Engineer: The target is a phosphoesterase from Bacillota: MKIGVISDTHIPRASKAVPKEVFKIFSGAELIIHAGDIVEEAAIKELESIAPVIAVHGNRDSEELKSSLPENRILTLKGFRIGVLHGHGEKGTTLSRMPEFFKDEALDCIIFGHSHIPYNQMINNTLYFNPGSPTAKKRQKYPSVGIIVLDNEIHASIEYLQTK

The starting nanobody is: QVQLQESGGGLVQPGGSLRLSCAASGRIGKGEFMSWFRQAPGKEREFVATALVSNDAIFYADSVQGRFTVSRDNAKNTVYLQMNSLKPEDTAVYYCAIGNWIGGRPKYKYWGQGTQVTVSS

The predicted pose of the binder on its target:
Amino acid sequence: MKIGVISDTHIPRASKAVPKEVFKIFSGAELIIHAGDIVEEAAIKELESIAPVIAVHGNRDSEELKSSLPENRILTLKGFRIGVLHGHGEKGTTLSRMPEFFKDEALDCIIFGHSHIPYNQMINNTLYFNPGSPTAKKRQKYPSVGIIVLDNEIHASIEYLQTK
Amino acid sequence: QVQLQESGGGLVQPGGSLRLSCAASGRIGKGEFMSWFRQAPGKEREFVATALVSNDAIFYADSVQGRFTVSRDNAKNTVYLQMNSLKPEDTAVYYCAIGNWIGGRPKYKYWGQGTQVTVSS
Repeated sequence: MKIGVISDTHIPRASKAVPKEVFKIFSGAELIIHAGDIVEEAAIKELESIAPVIAVHGNRDSEELKSSLPENRILTLKGFRIGVLHGHGEKGTTLSRMPEFFKDEALDCIIFGHSHIPYNQMINNTLYFNPGSPTAKKRQKYPSVGIIVLDNEIHASIEYLQTK
Repeated sequence: QVQLQESGGGLVQPGGSLRLSCAASGRIGKGEFMSWFRQAPGKEREFVATALVSNDAIFYADSVQGRFTVSRDNAKNTVYLQMNSLKPEDTAVYYCAIGNWIGGRPKYKYWGQGTQVTVSS
């Protein structure tokens, strides 16, 4: 099962549309997970041409999106339990907030965003995964998305966009 | 128009099992999915489970996780809910629904009539 993972698209503020390379990278995905800071629903609708989009809201999302999308989701995919949360908050770092939020859950993977910093590491038998942002305006190769492939294991990669 | 017919409800003792079925009268579209909801007396309708993508993208409510299993037979346009380790709080009318995933959220367009599940000794 191939899953496209994306976060912090900030459309239309950071870009007028989802970068075209994302559609190439997500080709053949059965599901797309958006970890928040979408800004306008139009970005979700573009991605829905590929696969169903599972989304949570972020701190920069409109009040409409905040009221209609949940703060978090827990998914069961190929027998793996996967948590999704944007990860914004006032105390600590984005990464440090994840274990506390999901402390009562037995999760195989936590997908988050907010920091715009790609992250892909196993900690205490839980995979922590941040795809970065496909529209990041940082220097060098920070525009990115993620791919997760589920079979007998969780295989996760950060996919960098060629265009800056 | 799609009509949904639930079946398999009944009376069962705590710890028992039931299998619900929901048959669709027409073709289910490529971007459509099927879900289970329930409504207990005096409560609002609540989400139970969804089979979003070929049984691989499955959502469960926390209260049923590990006890309930959703499955889909695309040849029969039918979704099933296997309910194990039933508890008195699972007593409700169970509804099947068809929806689309639009704007990152479910939009339900067809609902079944419901089937009663009663868990009592």

Analyst: All structures and binding effects discussed here are computed, and none is measured.

Engineer: Numbering each chain sequentially, what happens with binder mutations N55P and I58S in CDR2, plus G103L in CDR3?

Analyst: The design ranks worse. Originally, N55 has no lasting contact, while the backbones of I58 and G103 hydrogen-bond to target T76 and E48, respectively. The variant has no reliable pose, and no single mutation can be blamed.

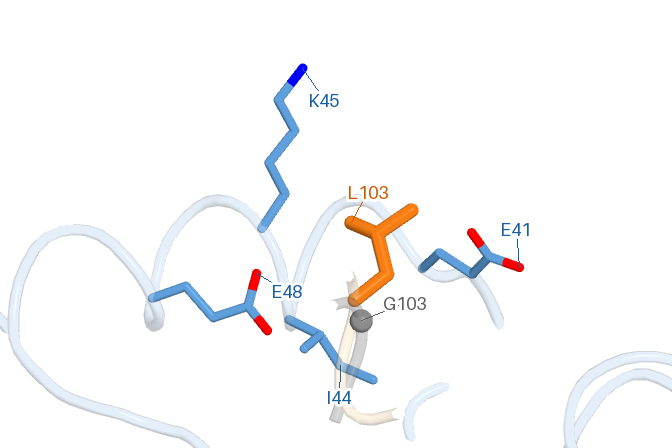
Binder mutation G103L near target E41, I44, K45 and E48, with the old side chain gray, the new one orange and target residues blue. Dashes in these pictures mark polar contacts in a single prediction; the text counts only contacts that most of the models share.

Engineer: What about R105N in CDR3?

Analyst: It underperforms in silico. R105 forms a salt bridge with target E41, and both hydrogen-bonds to and rests against target S68. Shorter, neutral asparagine probably cannot replace those interactions, and the pose becomes uncertain.

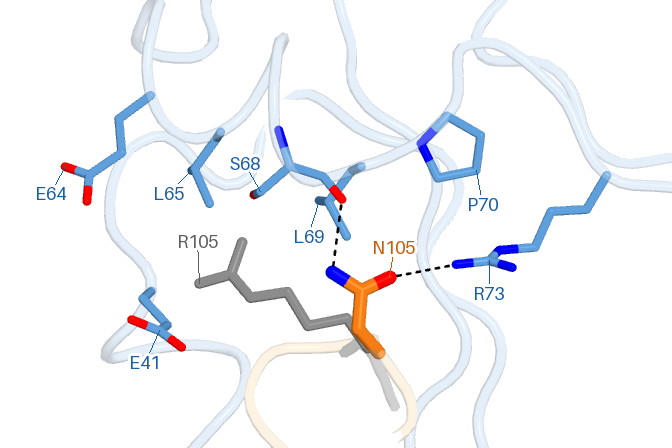
R105N near target E41, L65 and S68.

Engineer: And N55P alone?

Analyst: It ranks far worse, with no dependable pose. N55 has no stable contact to lose, so contacts don't explain this. Proline restricts the backbone, which may not suit this version of CDR2.

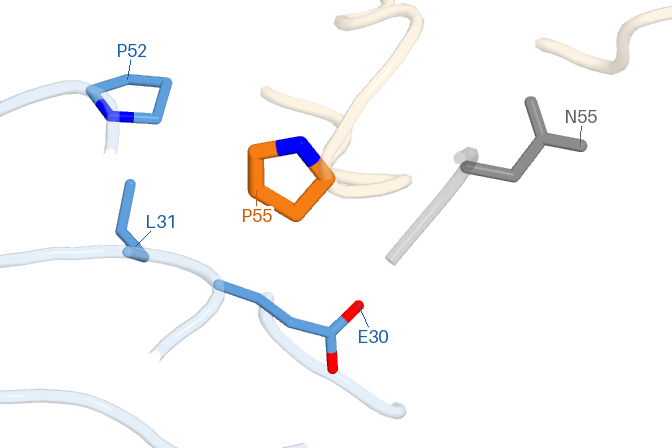
N55P laid onto the earlier pose, near target E30, L31 and P52.

Engineer: Suppose N55P and G103L come with E32N in CDR1?

Analyst: That is a much poorer predicted binder. Like N55, binder E32 has no persistent contact, and the variant cannot be placed confidently. N55P alone is already costly, so we learn little about the other mutations.

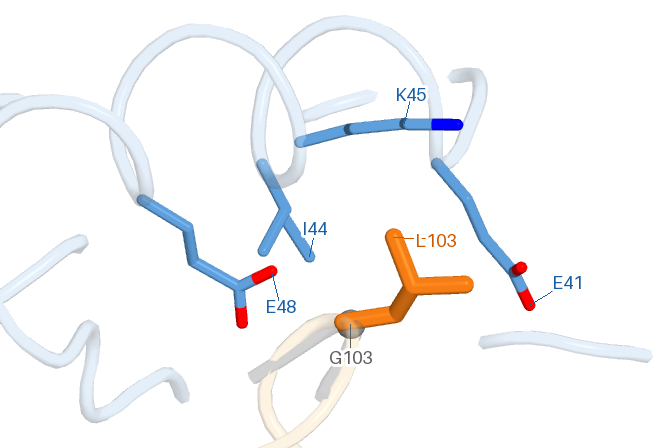
G103L beside target E41, I44, K45 and E48.

Engineer: How does D56S in CDR2 fare?

Analyst: It ranks about the same. D56 lies against target M1 and K78, forming a salt bridge with K78 but sitting near negatively charged E30. Serine keeps the packing and trades the bridge for a backbone hydrogen bond to K78, while binder W101 loses contact with target I54. Relief from repulsion may offset the losses. The starting design remains the running best.

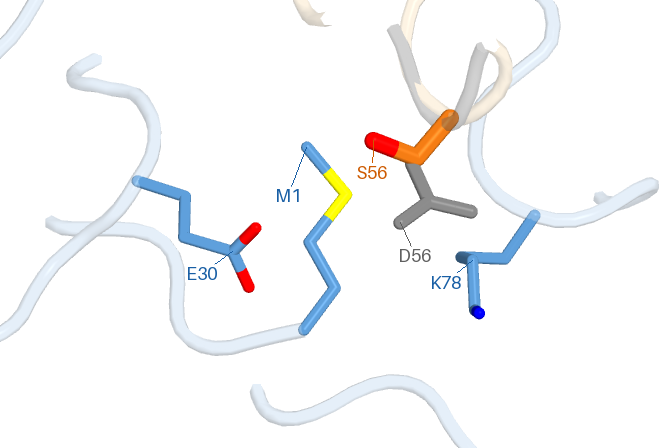
D56S near target M1, E30 and K78.

Engineer: What if L52F in CDR2 joins I58S and G103L?

Analyst: This design ranks better and becomes the running best. Binder L52 only grazes target L31 and I54, whereas phenylalanine settles against P52 and I54. S58 retains the backbone bond to target T76. L103 keeps the bond to E48 and adds packing on target helix residues E41 and K45, while binder F59 gains contact with target R73. Extra nonpolar contact plausibly helps, though no mutation can be credited individually.

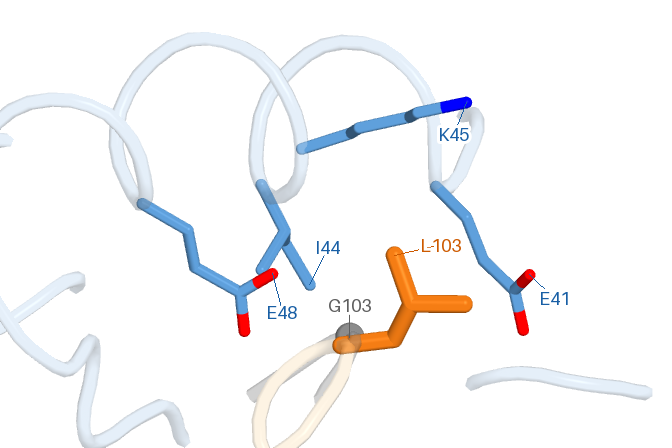
G103L with target helix residues E41, I44, K45 and E48.

Engineer: On that background, what does D56W do?

Analyst: It is predicted to bind far more weakly. Here D56 touches target K78 and hydrogen-bonds to its backbone. Tryptophan also bonds to that backbone and spreads across target M1, E30, L31 and K78, but binder F59 loses R73. The bulky ring may shift CDR2 unfavorably despite its added contacts.

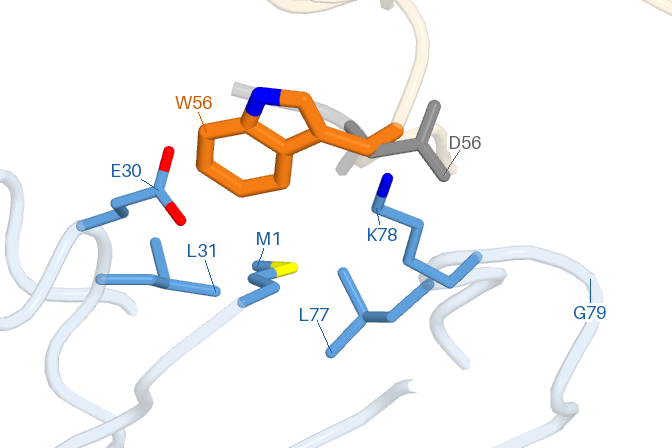
D56W among target M1, E30, L31 and K78.

Engineer: And L103I in CDR3?

Analyst: It is computed to be strongly unfavorable. Leucine lies along target E41 and K45 with its backbone bonded to E48, whereas isoleucine yields no trustworthy pose. Branching closer to the backbone may disturb the loop's fit against the helix.

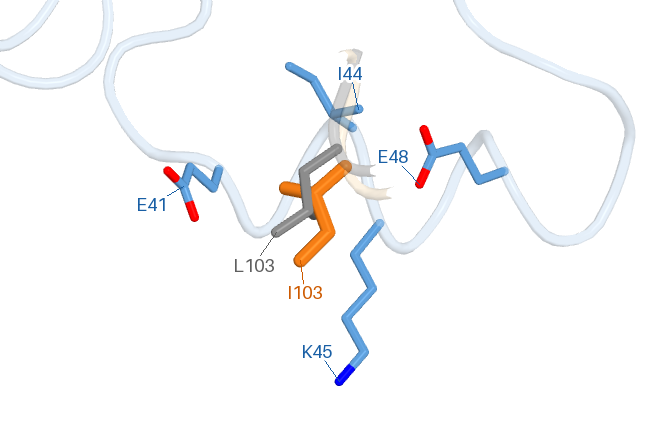
L103I beside target E41, I44, K45 and E48.

Engineer: What about its neighbor, with G104R?

Analyst: The design ranks far worse. G104 hydrogen-bonds through its backbone to target E48, and arginine leaves the pose unresolved. Although acidic target residues are nearby, the loop may need glycine's small size or flexibility.

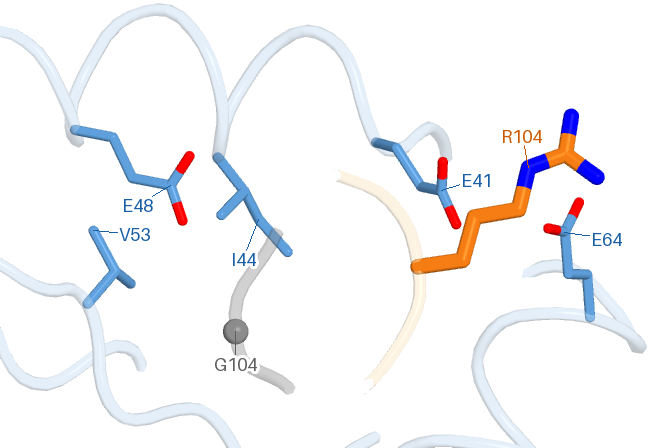
G104R laid onto the earlier pose, near target E41, I44 and E48.

Engineer: Does S54Y in CDR2 change anything?

Analyst: The ranking is essentially unchanged, so serine stays. S54 just brushes target E30, and tyrosine finds no lasting contact, suggesting this position contributes little.

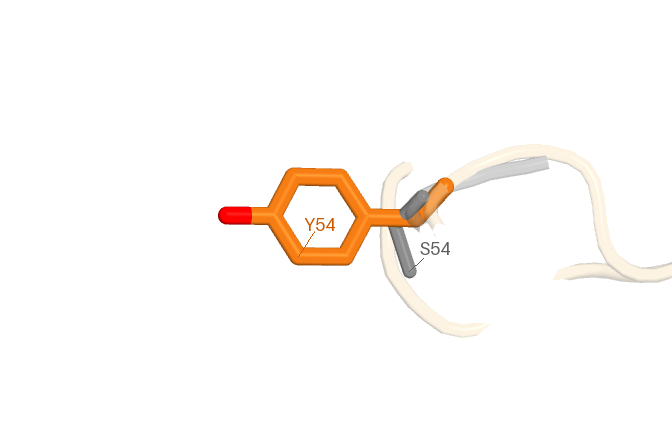
S54Y, with no target residue close enough to draw.

Engineer: How about D56E in CDR2 with W101E and L103Y in CDR3?

Analyst: Together they underperform badly in silico, leaving no credible pose. They alter the binder's contacts with target K78 and the helix, and remove a tryptophan that bonds to the target V53 backbone and packs against I54 and R73. A charge near nonpolar I54 could be costly, but the effects cannot be separated.

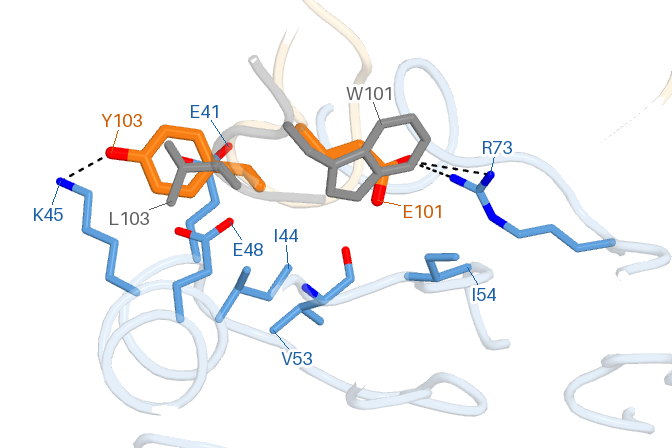
W101E and L103Y near target K45, E48, V53, I54 and R73.

Engineer: What does N55P do on the current running best?

Analyst: It is a better predicted binder and is carried forward. In this background, N55 touches target M1 and hydrogen-bonds to the E30 backbone. Proline instead nestles against M1, E30 and L31. Binder D56 gains a backbone-to-backbone bond with target K78, although L103 loses E41. The same mutation ranks far worse on the starting design, so the intervening changes may position CDR2 where a rigid ring fits.

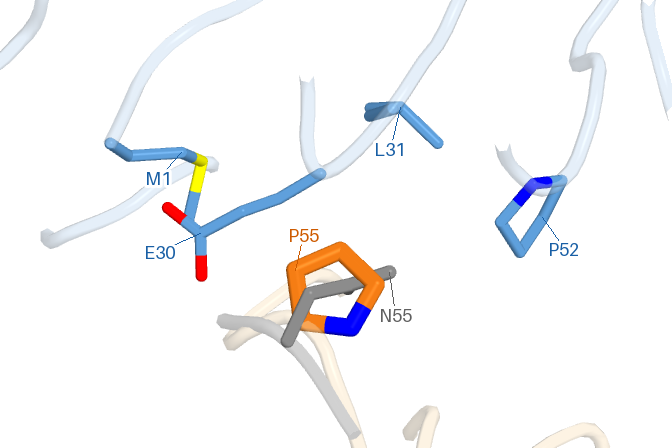
N55P near target M1, E30, L31 and P52.

Engineer: And F33I in CDR1?

Analyst: That outperforms the running best in silico and replaces it. Neither side chain makes steady contact with the target, but binder L103 gains packing on target I44. The effect is probably indirect, perhaps through how CDR1 supports CDR3.

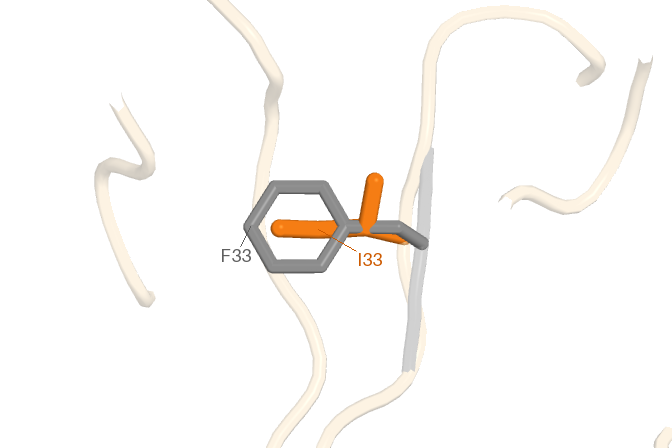
F33I, with no target residue close enough to draw.

Engineer: What comes of W101V in CDR3?

Analyst: It ranks worse. Valine still touches target I54 but cannot make tryptophan's side-chain hydrogen bond to the V53 backbone. Binder F52 gains target L31 and P52, and G104 bonds to E48, while P55 loses L31 and L103 loses I44. The gains apparently fall short of compensating.

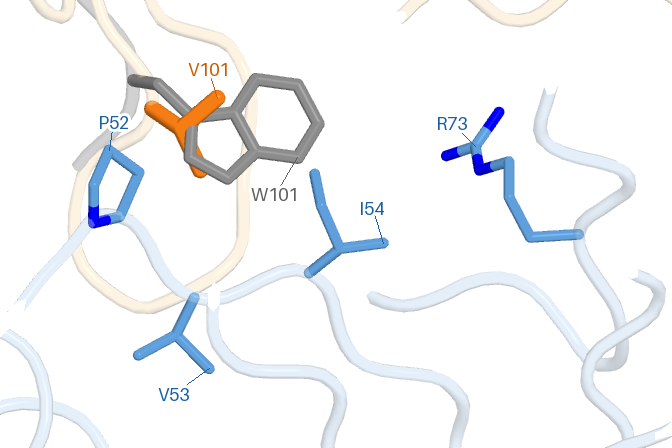
W101V near target P52, V53, I54 and R73.

Engineer: And the larger isoleucine, W101I?

Analyst: It is also predicted to bind more weakly than the running best. It keeps target I54, loses the V53 bond and shows the same surrounding shifts as valine. This suggests the site needs tryptophan's broad ring or hydrogen-bond donor as well as nonpolar character.

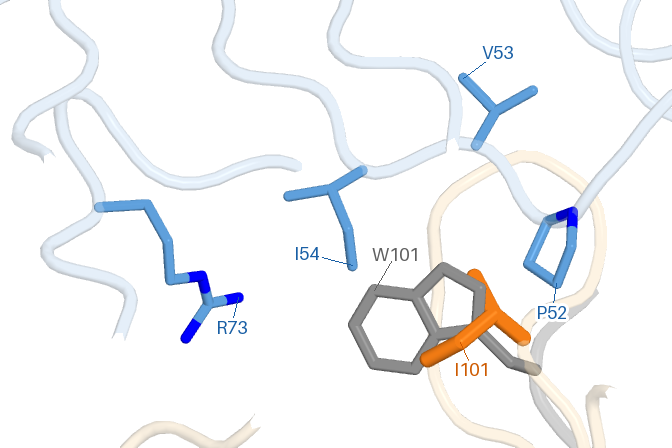
W101I near target P52, V53, I54 and R73.

Engineer: What about S58F in CDR2?

Analyst: It is computed to be unfavorable. Phenylalanine keeps serine's backbone bond to target T76 and adds packing there, while binder Q65 gains a hydrogen bond to target R81. However, P55 loses target M1, and D56 loses its backbone bond to K78. The ring may pull the rest of CDR2 out of place.

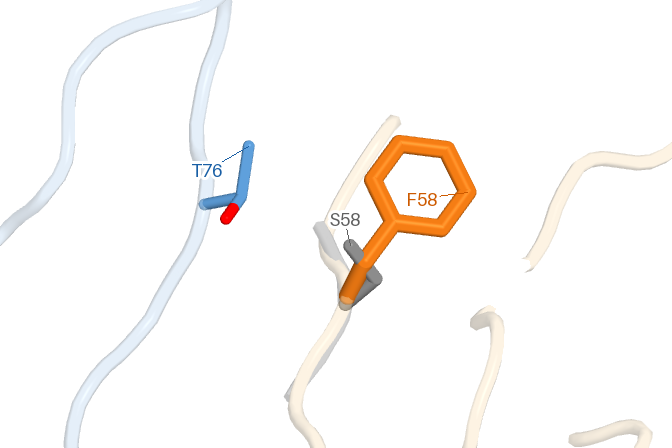
S58F beside target T76.

Engineer: Which design is best overall?

Analyst: The one carrying F33I, L52F, N55P, I58S and G103L. It ranks far better than the start, and its predicted interface is confident: QVQLQESGGGLVQPGGSLRLSCAASGRIGKGEIMSWFRQAPGKEREFVATAFVSPDASFYADSVQGRFTVSRDNAKNTVYLQMNSLKPEDTAVYYCAIGNWILGRPKYKYWGQGTQVTVSS

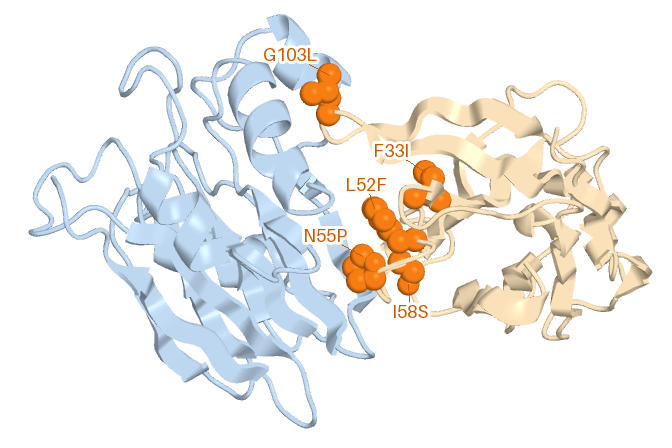
The final complex, with the target pale blue, the binder pale orange and side chains that differ from the start as orange spheres.

Engineer: So what does this target want from a binder?

Analyst: The predictions favor nonpolar packing held in place by backbone hydrogen bonds. In CDR2, aromatic F52 covers target I54, and F59 covers R73 and L75. P55 fits against target M1, E30 and L31, though its benefit appears only with F52, S58 and L103 present. Positions 56 and 58 bond to the backbones of target K78 and T76, and modest side chains suffice there.

In CDR3, they favor tryptophan at 101 for target V53 and I54, leucine at 103 against the helix at I44, K45 and E48, and glycine at 104. Arginine at 105 supplies the reach and positive charge for target E41 and S68. Away from the contacts, isoleucine is preferred to phenylalanine at binder position 33.

They argue against bulky aromatics at 56 or 58, smaller aliphatic residues at 101, isoleucine at 103, arginine at 104 and asparagine at 105. An added contact is not expected to help if it disturbs the loop's other interactions.